# Design review: an antibody Fv against a DUF5655 domain-containing protein

The target is a DUF5655 domain-containing protein from Actinomycetes, possibly a single domain of it: MAQQRPASAESTPEQVFSNSPERLRIYEAVGRALSGAVPATVHTTISQVAFRNRRGFAYVWNPRRHLKTDVPAVLSIVLPRRLESSRFKEIVHPSPGVWMHHLELRTVEDIDDEVAGWLEEAFAAAG

The starting Fv, numbered sequentially along each chain: VH: QVQLQQSGTELKKPGASVKISCKATGYTLEVHDMEWIKQRPGHGLEWIGEINVEIGFTNYNENFKGKATFTANTSSNTVYMQLSSLTSEDSAVYYCARNNGEIRFDYWGQGTLVTVSA VL: DIVMTQSQKFMSTSVGDRVSVTCKASQNVGNEVAWYQEKPGQSPKTLIYSASKRFSGVPDRFTGSASGTDFTLTITNVQSEDLAEYFCQQYKDYPLTFGGGTKLEIK

Computed backbone of the complex, before any changes:
Amino acid sequence: MAQQRPASAESTPEQVFSNSPERLRIYEAVGRALSGAVPATVHTTISQVAFRNRRGFAYVWNPRRHLKTDVPAVLSIVLPRRLESSRFKEIVHPSPGVWMHHLELRTVEDIDDEVAGWLEEAFAAAG
Amino acid sequence: QVQLQQSGTELKKPGASVKISCKATGYTLEVHDMEWIKQRPGHGLEWIGEINVEIGFTNYNENFKGKATFTANTSSNTVYMQLSSLTSEDSAVYYCARNNGEIRFDYWGQGTLVTVSA
Amino acid sequence: DIVMTQSQKFMSTSVGDRVSVTCKASQNVGNEVAWYQEKPGQSPKTLIYSASKRFSGVPDRFTGSASGTDFTLTITNVQSEDLAEYFCQQYKDYPLTFGGGTKLEIK
């Protein structure tokens, strides 16, 4: 196959997750949790898969490409408020009204009703 | 026409800090990670770390933890690196560079010379 | 940390010649190696990525190759504008690391 110049984002989730079936199963589970609840669009960049309303509100990325870690995937959730949950590895506040919550995902079961609820709130806030 | 424009030369005394800017044009910061590289004469190039502005992720070379801190201002499409507690070993040219995945560093800033002397 | 070694600090060549700049990785990095060119007074520019793929706009007289942990940048039909320092860089594992550089002088 002829190789295109990499000037723009023709990235795929398979590329983001290094063709790992384990990581892809977790990413796909986030997608299933969202597709049944909210009409999010999906945009894949070099480093992450973004779920968007008007703005991006959830991101799934592969931490192994950046760190020595056994964590298969991270879900980052954008909300206008800081969530009070010990489940987040890290919470950052990059600008007023934007709180980014990093949730490590080890199995598809980590994407439970609580996470689904956070994703629905984040989608609504990104409108 | 991607371009990375860095702030100008800095002359500092030991113990001071410095903040270097890297303004991107031709794309938005959220699309690509930004890398920082140190170049001292005779010591080659050293990777300082990276920032993903969209997800708020930073990763520092262990040698620069506590020395370098990355921040961003998305309204100005600018990434910053602050170097603290400067010593003569911090005298170098510092580059920002855009990460483009497989290509890694496809565009580089022009460099910022920092000189630390008493 | 993965060490990238460019044992040739300086090389001299002539216009029209063929020259090879070498780089050795301290452990297996697959093909995750890039080559950069830094001309006098300019910032580095990408020449080669994935060990052998040319970045956009790079003349075909620049080629990259790999054998195990040995990586080579070959310049054929050297031109006067190829006066530069050349760096290899691995991106297999963090921290990202560069070779020490090879300064190419054109007689």
């Amino acid at each position: 196959m002829a190789q295109q110049r990499p000037a723009s984002a023709e990235s795929t989730p398979e590329q983001v997750f290094s063709n790992s079936p384990e990581r892809l199963r977790i990413y796909e589970a986030v997608g299933r949790a969202l597709s049944g609840a909210v009409p999010a669009t999906v945009h894949t960049t070099i480093s992450q898969v973004a779920f968007r309303n008007r703005r991006g509100f959830a991101y799934v990325w592969n931490p192994r490409r950046h760190l020595k870690t056994d964590v298969p995937a991270v879900l980052s959730i954008v909300l206008p408020r800081r969530l009070e949950s010990s489940r987040f590895k890290e919470i950052v506040h990059p600008s007023p009204g934007v709180w980014m919550h990093h949730l490590e995902l080890r199995t598809v079961e980590d994407i439970d009703d609580e996470v689904a609820g956070w994703l629905e709130e984040a989608f609504a806030a990104a409108g | 026409q991607v371009q990375l424009q860095q702030s100008g030369t800095e002359l500092k005394k030991p113990g001071a800090s410095v903040k270097i800017s890297c303004k991107a044009t031709g794309y938005t910061l959220e699309v690509h990670d930004m890398e920082w590289i140190k170049q001292r004469p005779g010591h080659g190039l050293e990777w300082i770390g990276e920032i993903n502005v969209e997800i708020g992720f930073t990763n520092y070379n262990e040698n620069f933890k506590g020395k370098a801190t990355f921040t961003a201002n998305t309204s100005s499409n600018t990434v910053y690196m602050q170097l603290s507690s400067l010593t003569s070993e911090d005298s170098a040219v510092y580059y920002c560079a855009r990460n483009n995945g497989e290509i890694r560093f496809d565009y580089w800033g022009q460099g910022t010379l920092v000189t630390v002397s008493a | 940390d993965i060490v990238m070694t460019q044992s040739q600090k300086f090389m001299s060549t002539s216009v029209g010649d063929r020259v090879s700049v070498t780089c050795k990785a301290s452990q297996n990095v697959g093909n995750e190696v890039a080559w950069y060119q830094e001309k006098p007074g300019q910032s580095p520019k990408t020449l080669i990525y994935s060990a052998s793929k040319r970045f956009s706009g790079v003349p075909d007289r620049f080629t990259g190759s790999a054998s195990g942990t040995d990586f080579t940048l070959t310049i054929t039909n050297v031109q006067s504008e190829d006066l530069a320092e050349y760096f290899c860089q691995q991106y297999k594992d963090y921290p990202l690391t560069f070779g020490g550089g090879t300064k190419l002088e054109i007689k």

All structures and effects on binding are computed predictions, not measurements.

## 1. H:N100M

This swap replaces H:N100 in CDR-H3, which only grazes target A7 and I46. (H: and L: mark the binder's heavy and light chains; target residues have no prefix.) With H:N100M applied, predicted binding is about the same, so the starting design remains the running best.

Methionine rests against I46, and neighbouring loops gain contacts with H66 and L67, but this extra contact brings no clear benefit.

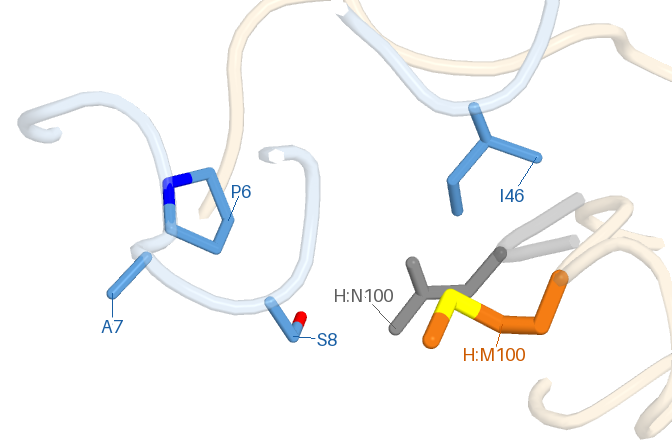
H:N100M beside P6, A7, S8 and I46, with the old side chain gray, the new one orange and target residues blue. In every panel, a dashed line is a polar contact in that particular model; the text counts only contacts that most of the models share.

## 2. H:F57L and H:N59D

In CDR-H2, H:F57 lies against W61, H66 and L67, while H:N59 hydrogen-bonds to the backbone of target H66. Upon these swaps, the complex is predicted to form far less readily, and both are dropped.

The variant cannot be placed reliably on the target, so its contacts are unknown. Leucine may cover too little of the patch the aromatic ring occupies, or aspartate may fail because it cannot donate a hydrogen bond as asparagine does.

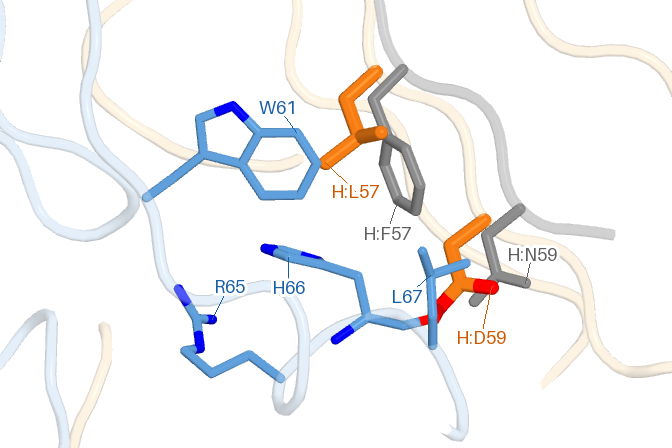
H:F57L and H:N59D with target W61, R65, H66 and L67.

## 3. H:N100L and L:S56W

H:N100 brushes A7 and I46, and L:S56 in CDR-L2 has no lasting target contact. With both swaps, the modelled binder appears to bind about as tightly, and neither is kept.

Leucine only skims A9 and I46. Tryptophan meets Q3, R5 and P6, and H:D106 and H:Y107 also engage R5. This N-terminal stretch may be too flexible to reward added contact.

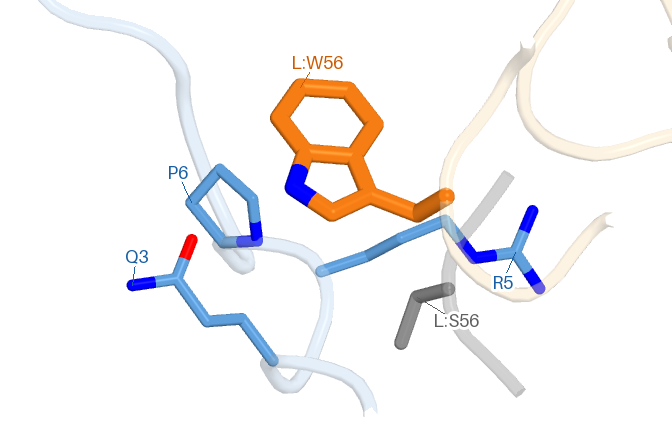
L:S56W with target Q3, R5 and P6.

## 4. H:G56A

H:G56 in CDR-H2 makes only glancing contact with V92 and H102. H:G56A greatly improves predicted binding, and this variant becomes the running best.

Alanine nestles against P94 and M100, and its backbone hydrogen-bonds to target H102. The added methyl group probably fills a small hydrophobic gap, and replacing glycine may also steady the loop.

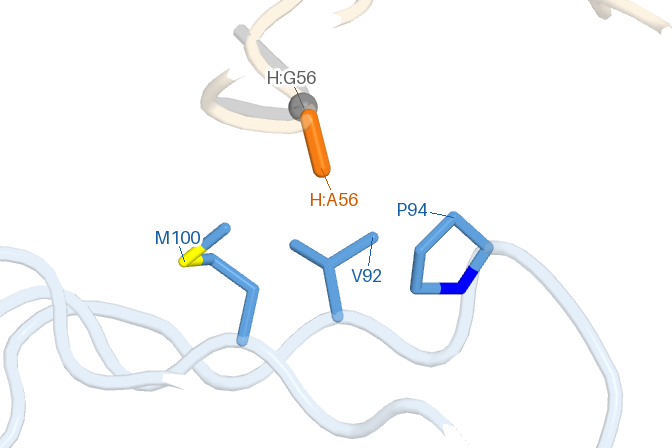
H:G56A with target V92, P94 and M100.

## 5. H:E50N and H:A56Q

H:E50 in CDR-H2 hydrogen-bonds to target H66, while H:A56 contacts P94, M100 and H102. Together, the swaps are expected to strengthen the complex, and both enter the running best.

H:N50 bonds to the H66 backbone. H:Q56 keeps alanine's contacts and adds V92. Elsewhere, the H:V31 backbone bonds to S47, H:D33 leans on H66, and L:Y94 reaches K68. Removing a charge from the interface may help, as may the longer reach at H:56, but the two effects cannot be separated.

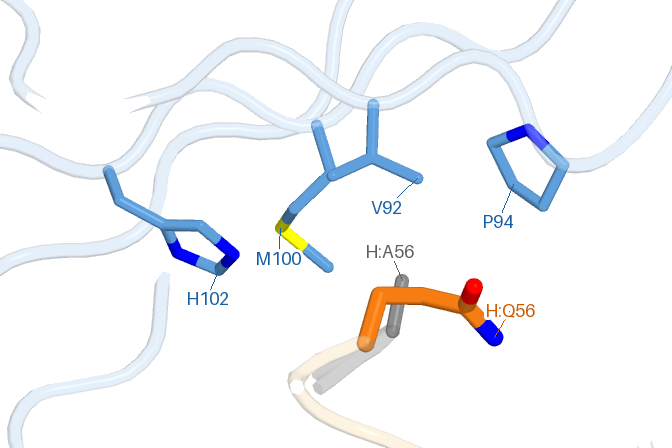
H:A56Q with target V92, P94, M100 and H102.

## 6. H:N52Y and H:N59Y

In the running best, H:N52 of CDR-H2 lightly touches S47 and Q48, and H:N59 bonds to the H66 backbone and contacts L67. With both tyrosines in place, predicted binding is sharply reduced, and the pair is discarded.

H:Y52 hydrogen-bonds to Q48 and the S47 backbone and presses against W61 and H66. H:Y59 keeps only L67. Meanwhile, H:E54 and H:I55 lose Q48, and H:Q56 loses M100. The added bulk seems to make new contacts at the expense of the loop's existing fit.

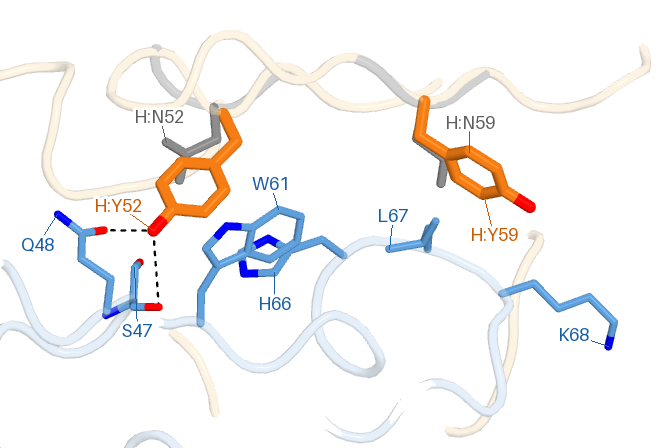
H:N52Y and H:N59Y with target S47, Q48, W61, H66, L67 and K68.

## 7. H:E54Q and H:Q56A

H:E54 in CDR-H2 hydrogen-bonds to Q48 and lies against Y59; H:Q56 contacts V92, P94, M100 and H102. Upon these swaps, the complex is predicted to form more readily, making this the running best.

H:Q54 keeps glutamate's contacts, and the restored alanine gives up only V92, so the contacts do not explain the gain. A neutral amide may cost less to bury than a carboxylate, though the return to alanine could also contribute.

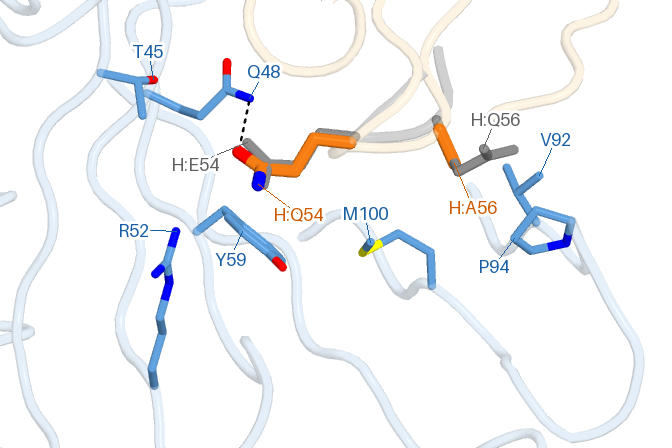
H:E54Q and H:Q56A with target residues including Q48, Y59, V92, P94 and M100.

## 8. H:N59W and L:D93I

H:N59 engages the H66 backbone and L67, while L:D93 in CDR-L3 forms salt bridges with R64 and K68. With these swaps, the modelled binder appears to bind far less tightly, and the running best stands.

Tryptophan rests on H66 and L67 without the hydrogen bond, and isoleucine makes no stable contact. The binder shifts, and CDR-H1 loses contacts with T45, I46 and S47. Lost charge pairing and the large indole are both plausible causes.

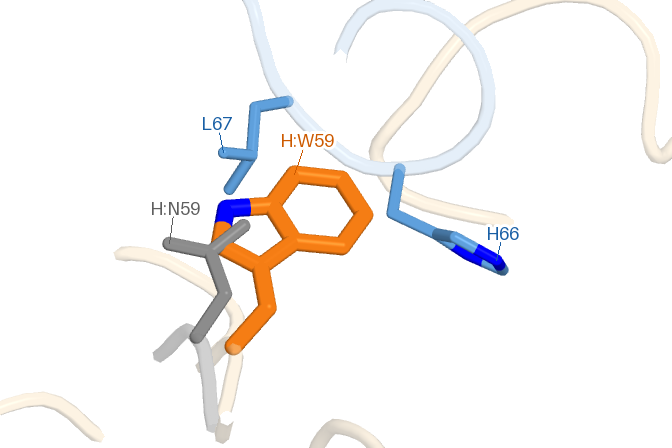
H:N59W with target H66 and L67.

## 9. H:H32Y and H:Q54G

H:H32 in CDR-H1 sits against I46; H:Q54 bonds to Q48 and contacts Y59. This pair of swaps severely impairs predicted binding and is not carried forward.

Tyrosine still meets I46, but glycine hardly reaches Y59 and M100, and Q48 loses its hydrogen bonds to both H:54 and H:N52. Removing the glutamine side chain is the likelier cause, although neither swap is tested alone.

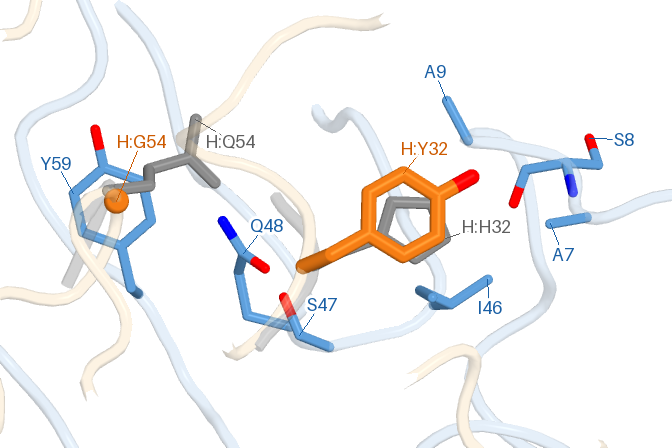
H:H32Y and H:Q54G with target residues including I46, S47, Q48 and Y59.

## 10. L:Y94E

L:Y94 in CDR-L3 hydrogen-bonds to the R65 backbone and lies along R65, H66, L67 and K68. L:Y94E is expected to weaken the complex greatly, so tyrosine stays.

Glutamate touches only L67, and H:N59 loses its own L67 contact, although H:N52 gains a bond to S47. Despite the basic residues nearby, a negative charge apparently cannot replace the ring's broad surface and the hydrogen bond.

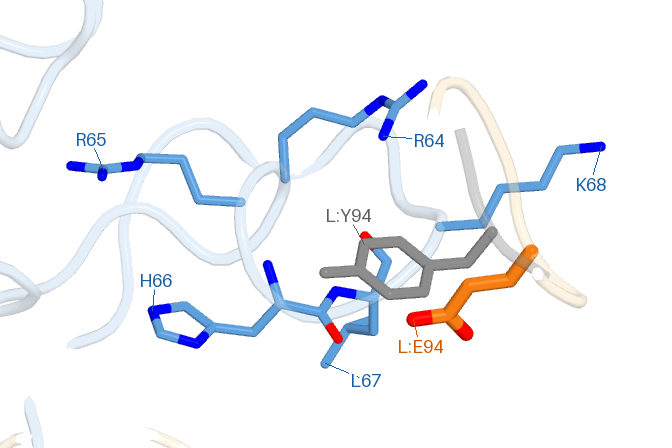
L:Y94E with target R64, R65, H66, L67 and K68.

## 11. H:N100I and H:G101W

In CDR-H3, H:N100 grazes I46, and H:G101 grazes I46 and R65. With both swaps applied, predicted binding is roughly maintained, and the running best is unchanged.

Isoleucine settles against I46. Tryptophan spans I46, S47, R65 and H66, hydrogen-bonding to S47 and the I46 backbone. These contacts do not account for the flat result; perhaps the cost of accommodating the larger residues offsets them.

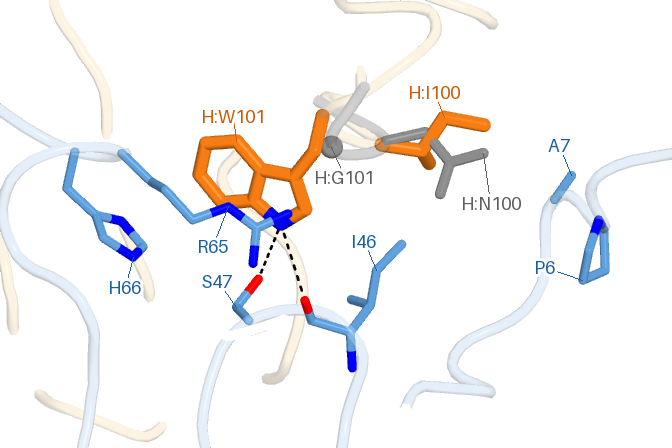
H:N100I and H:G101W with target P6, A7, I46, S47, R65 and H66.

## 12. H:N59Y

H:N59, which bonds to the H66 backbone and touches L67, is now swapped alone. With H:N59Y, the modelled binder appears to bind about as tightly, and asparagine is retained.

Tyrosine keeps L67 and bonds to the K68 backbone instead, apparently an even trade. This points to H:N52Y, or the two tyrosines combined, as the problem in variant 6, though the background differs at H:54 and H:56.

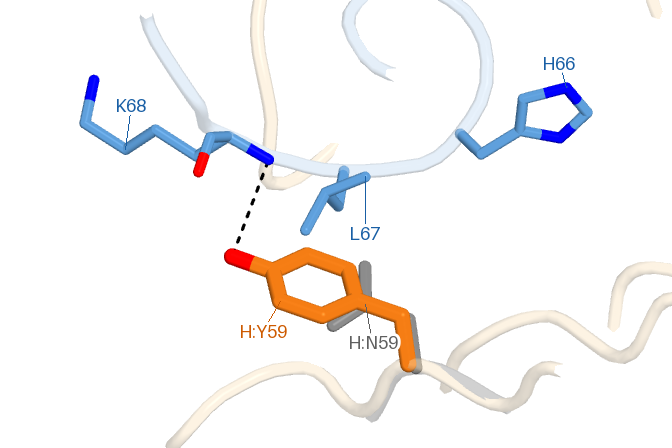
H:N59Y with target H66, L67 and K68.

## 13. H:R104Y and L:Y94S

H:R104 in CDR-H3 just reaches R65, while L:Y94 covers R65 through K68. Upon these swaps, the complex is predicted to form far less readily, and both are set aside.

H:Y104 finds no steady partner, and serine retains only L67. H:N50 loses its H66 bond and H:N59 its L67 contact, although H:G101 and H:I103 pick up R65. Given variant 10, losing the light-chain tyrosine is probably enough to explain the drop; the effect of H:R104Y remains unresolved.

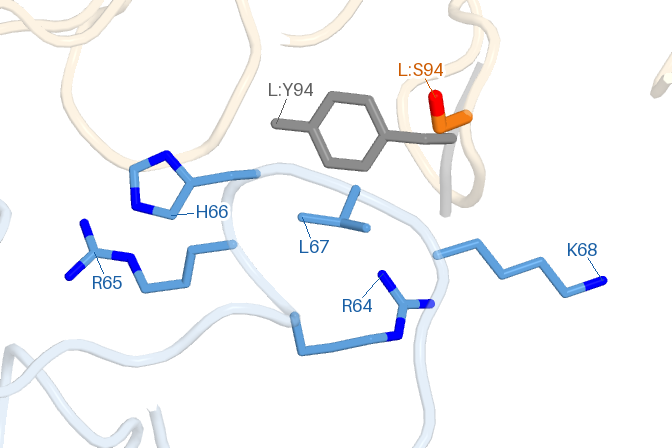
L:Y94S with target R64, R65, H66, L67 and K68.

## 14. H:I55K and L:K92Q

H:I55 in CDR-H2 fits against Q48, Y59 and W61, its backbone bonding to H102. L:K92 in CDR-L3 bonds through its backbone to R64, bringing two positive charges close. The swaps strongly impair predicted binding, and neither is adopted.

H:K55 gains hydrogen bonds to S47 and Q48 but leaves Y59, and L:Q92 scarcely reaches R64. The binder shifts, H:N52 loses its Q48 bond, and H:A56 loses M100 and H102. A charge probably suits this aromatic patch poorly, though the lost R64 bond may also matter.

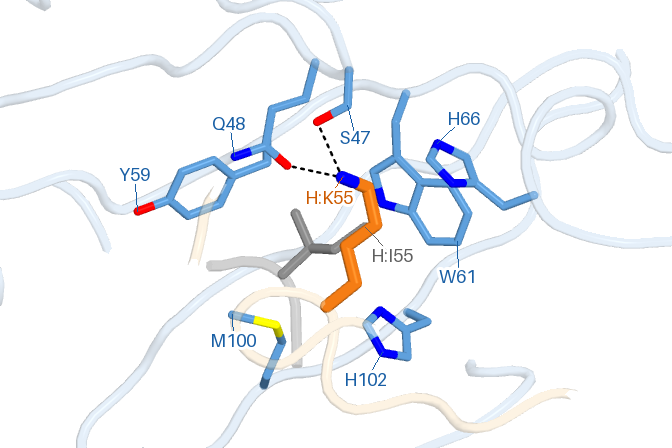
H:I55K with target S47, Q48, Y59, W61, H66, M100 and H102.

## The overall best and what the target wants

Variant 7 is the overall best, with a confidently modelled interface and far better predicted binding than the start. It carries H:E50N, H:E54Q and H:G56A, all in CDR-H2.

Its sequence: VH: QVQLQQSGTELKKPGASVKISCKATGYTLEVHDMEWIKQRPGHGLEWIGNINVQIAFTNYNENFKGKATFTANTSSNTVYMQLSSLTSEDSAVYYCARNNGEIRFDYWGQGTLVTVSA VL: DIVMTQSQKFMSTSVGDRVSVTCKASQNVGNEVAWYQEKPGQSPKTLIYSASKRFSGVPDRFTGSASGTDFTLTITNVQSEDLAEYFCQQYKDYPLTFGGGTKLEIK

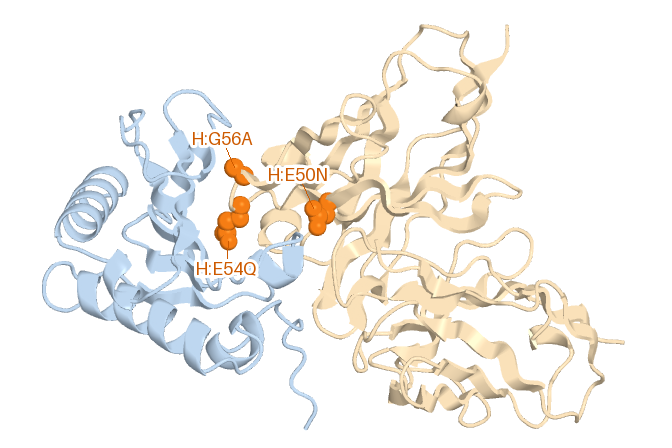
The whole final complex, with the target pale blue, the binder pale orange and the side chains that differ from the start as orange spheres.

The predictions favor an interface carried by CDR-H2 and CDR-L3, with CDR-H1 supporting it at T45 through S47 and H66. The clearest single-swap evidence is for alanine over glycine at H:56, against P94 and M100, and for tyrosine at L:94, along R65 through K68.

Paired swaps suggest, less firmly, neutral amides at H:50, H:52 and H:54 to bond with H66 and Q48, hydrophobic H:I55 and H:F57 around W61, and an acidic L:93 facing R64 and K68. H:59 accepts asparagine or tyrosine, each able to touch L67 and bond to the target backbone.

The variants that enlarge H:100, H:101 or L:56 add contacts without predicted gain. The predictions argue against a small or acidic residue at L:94 and, more tentatively, against bulk at H:52, glycine at H:54, positive charge at H:55, and loss of the H:57 ring or the L:93 salt bridges.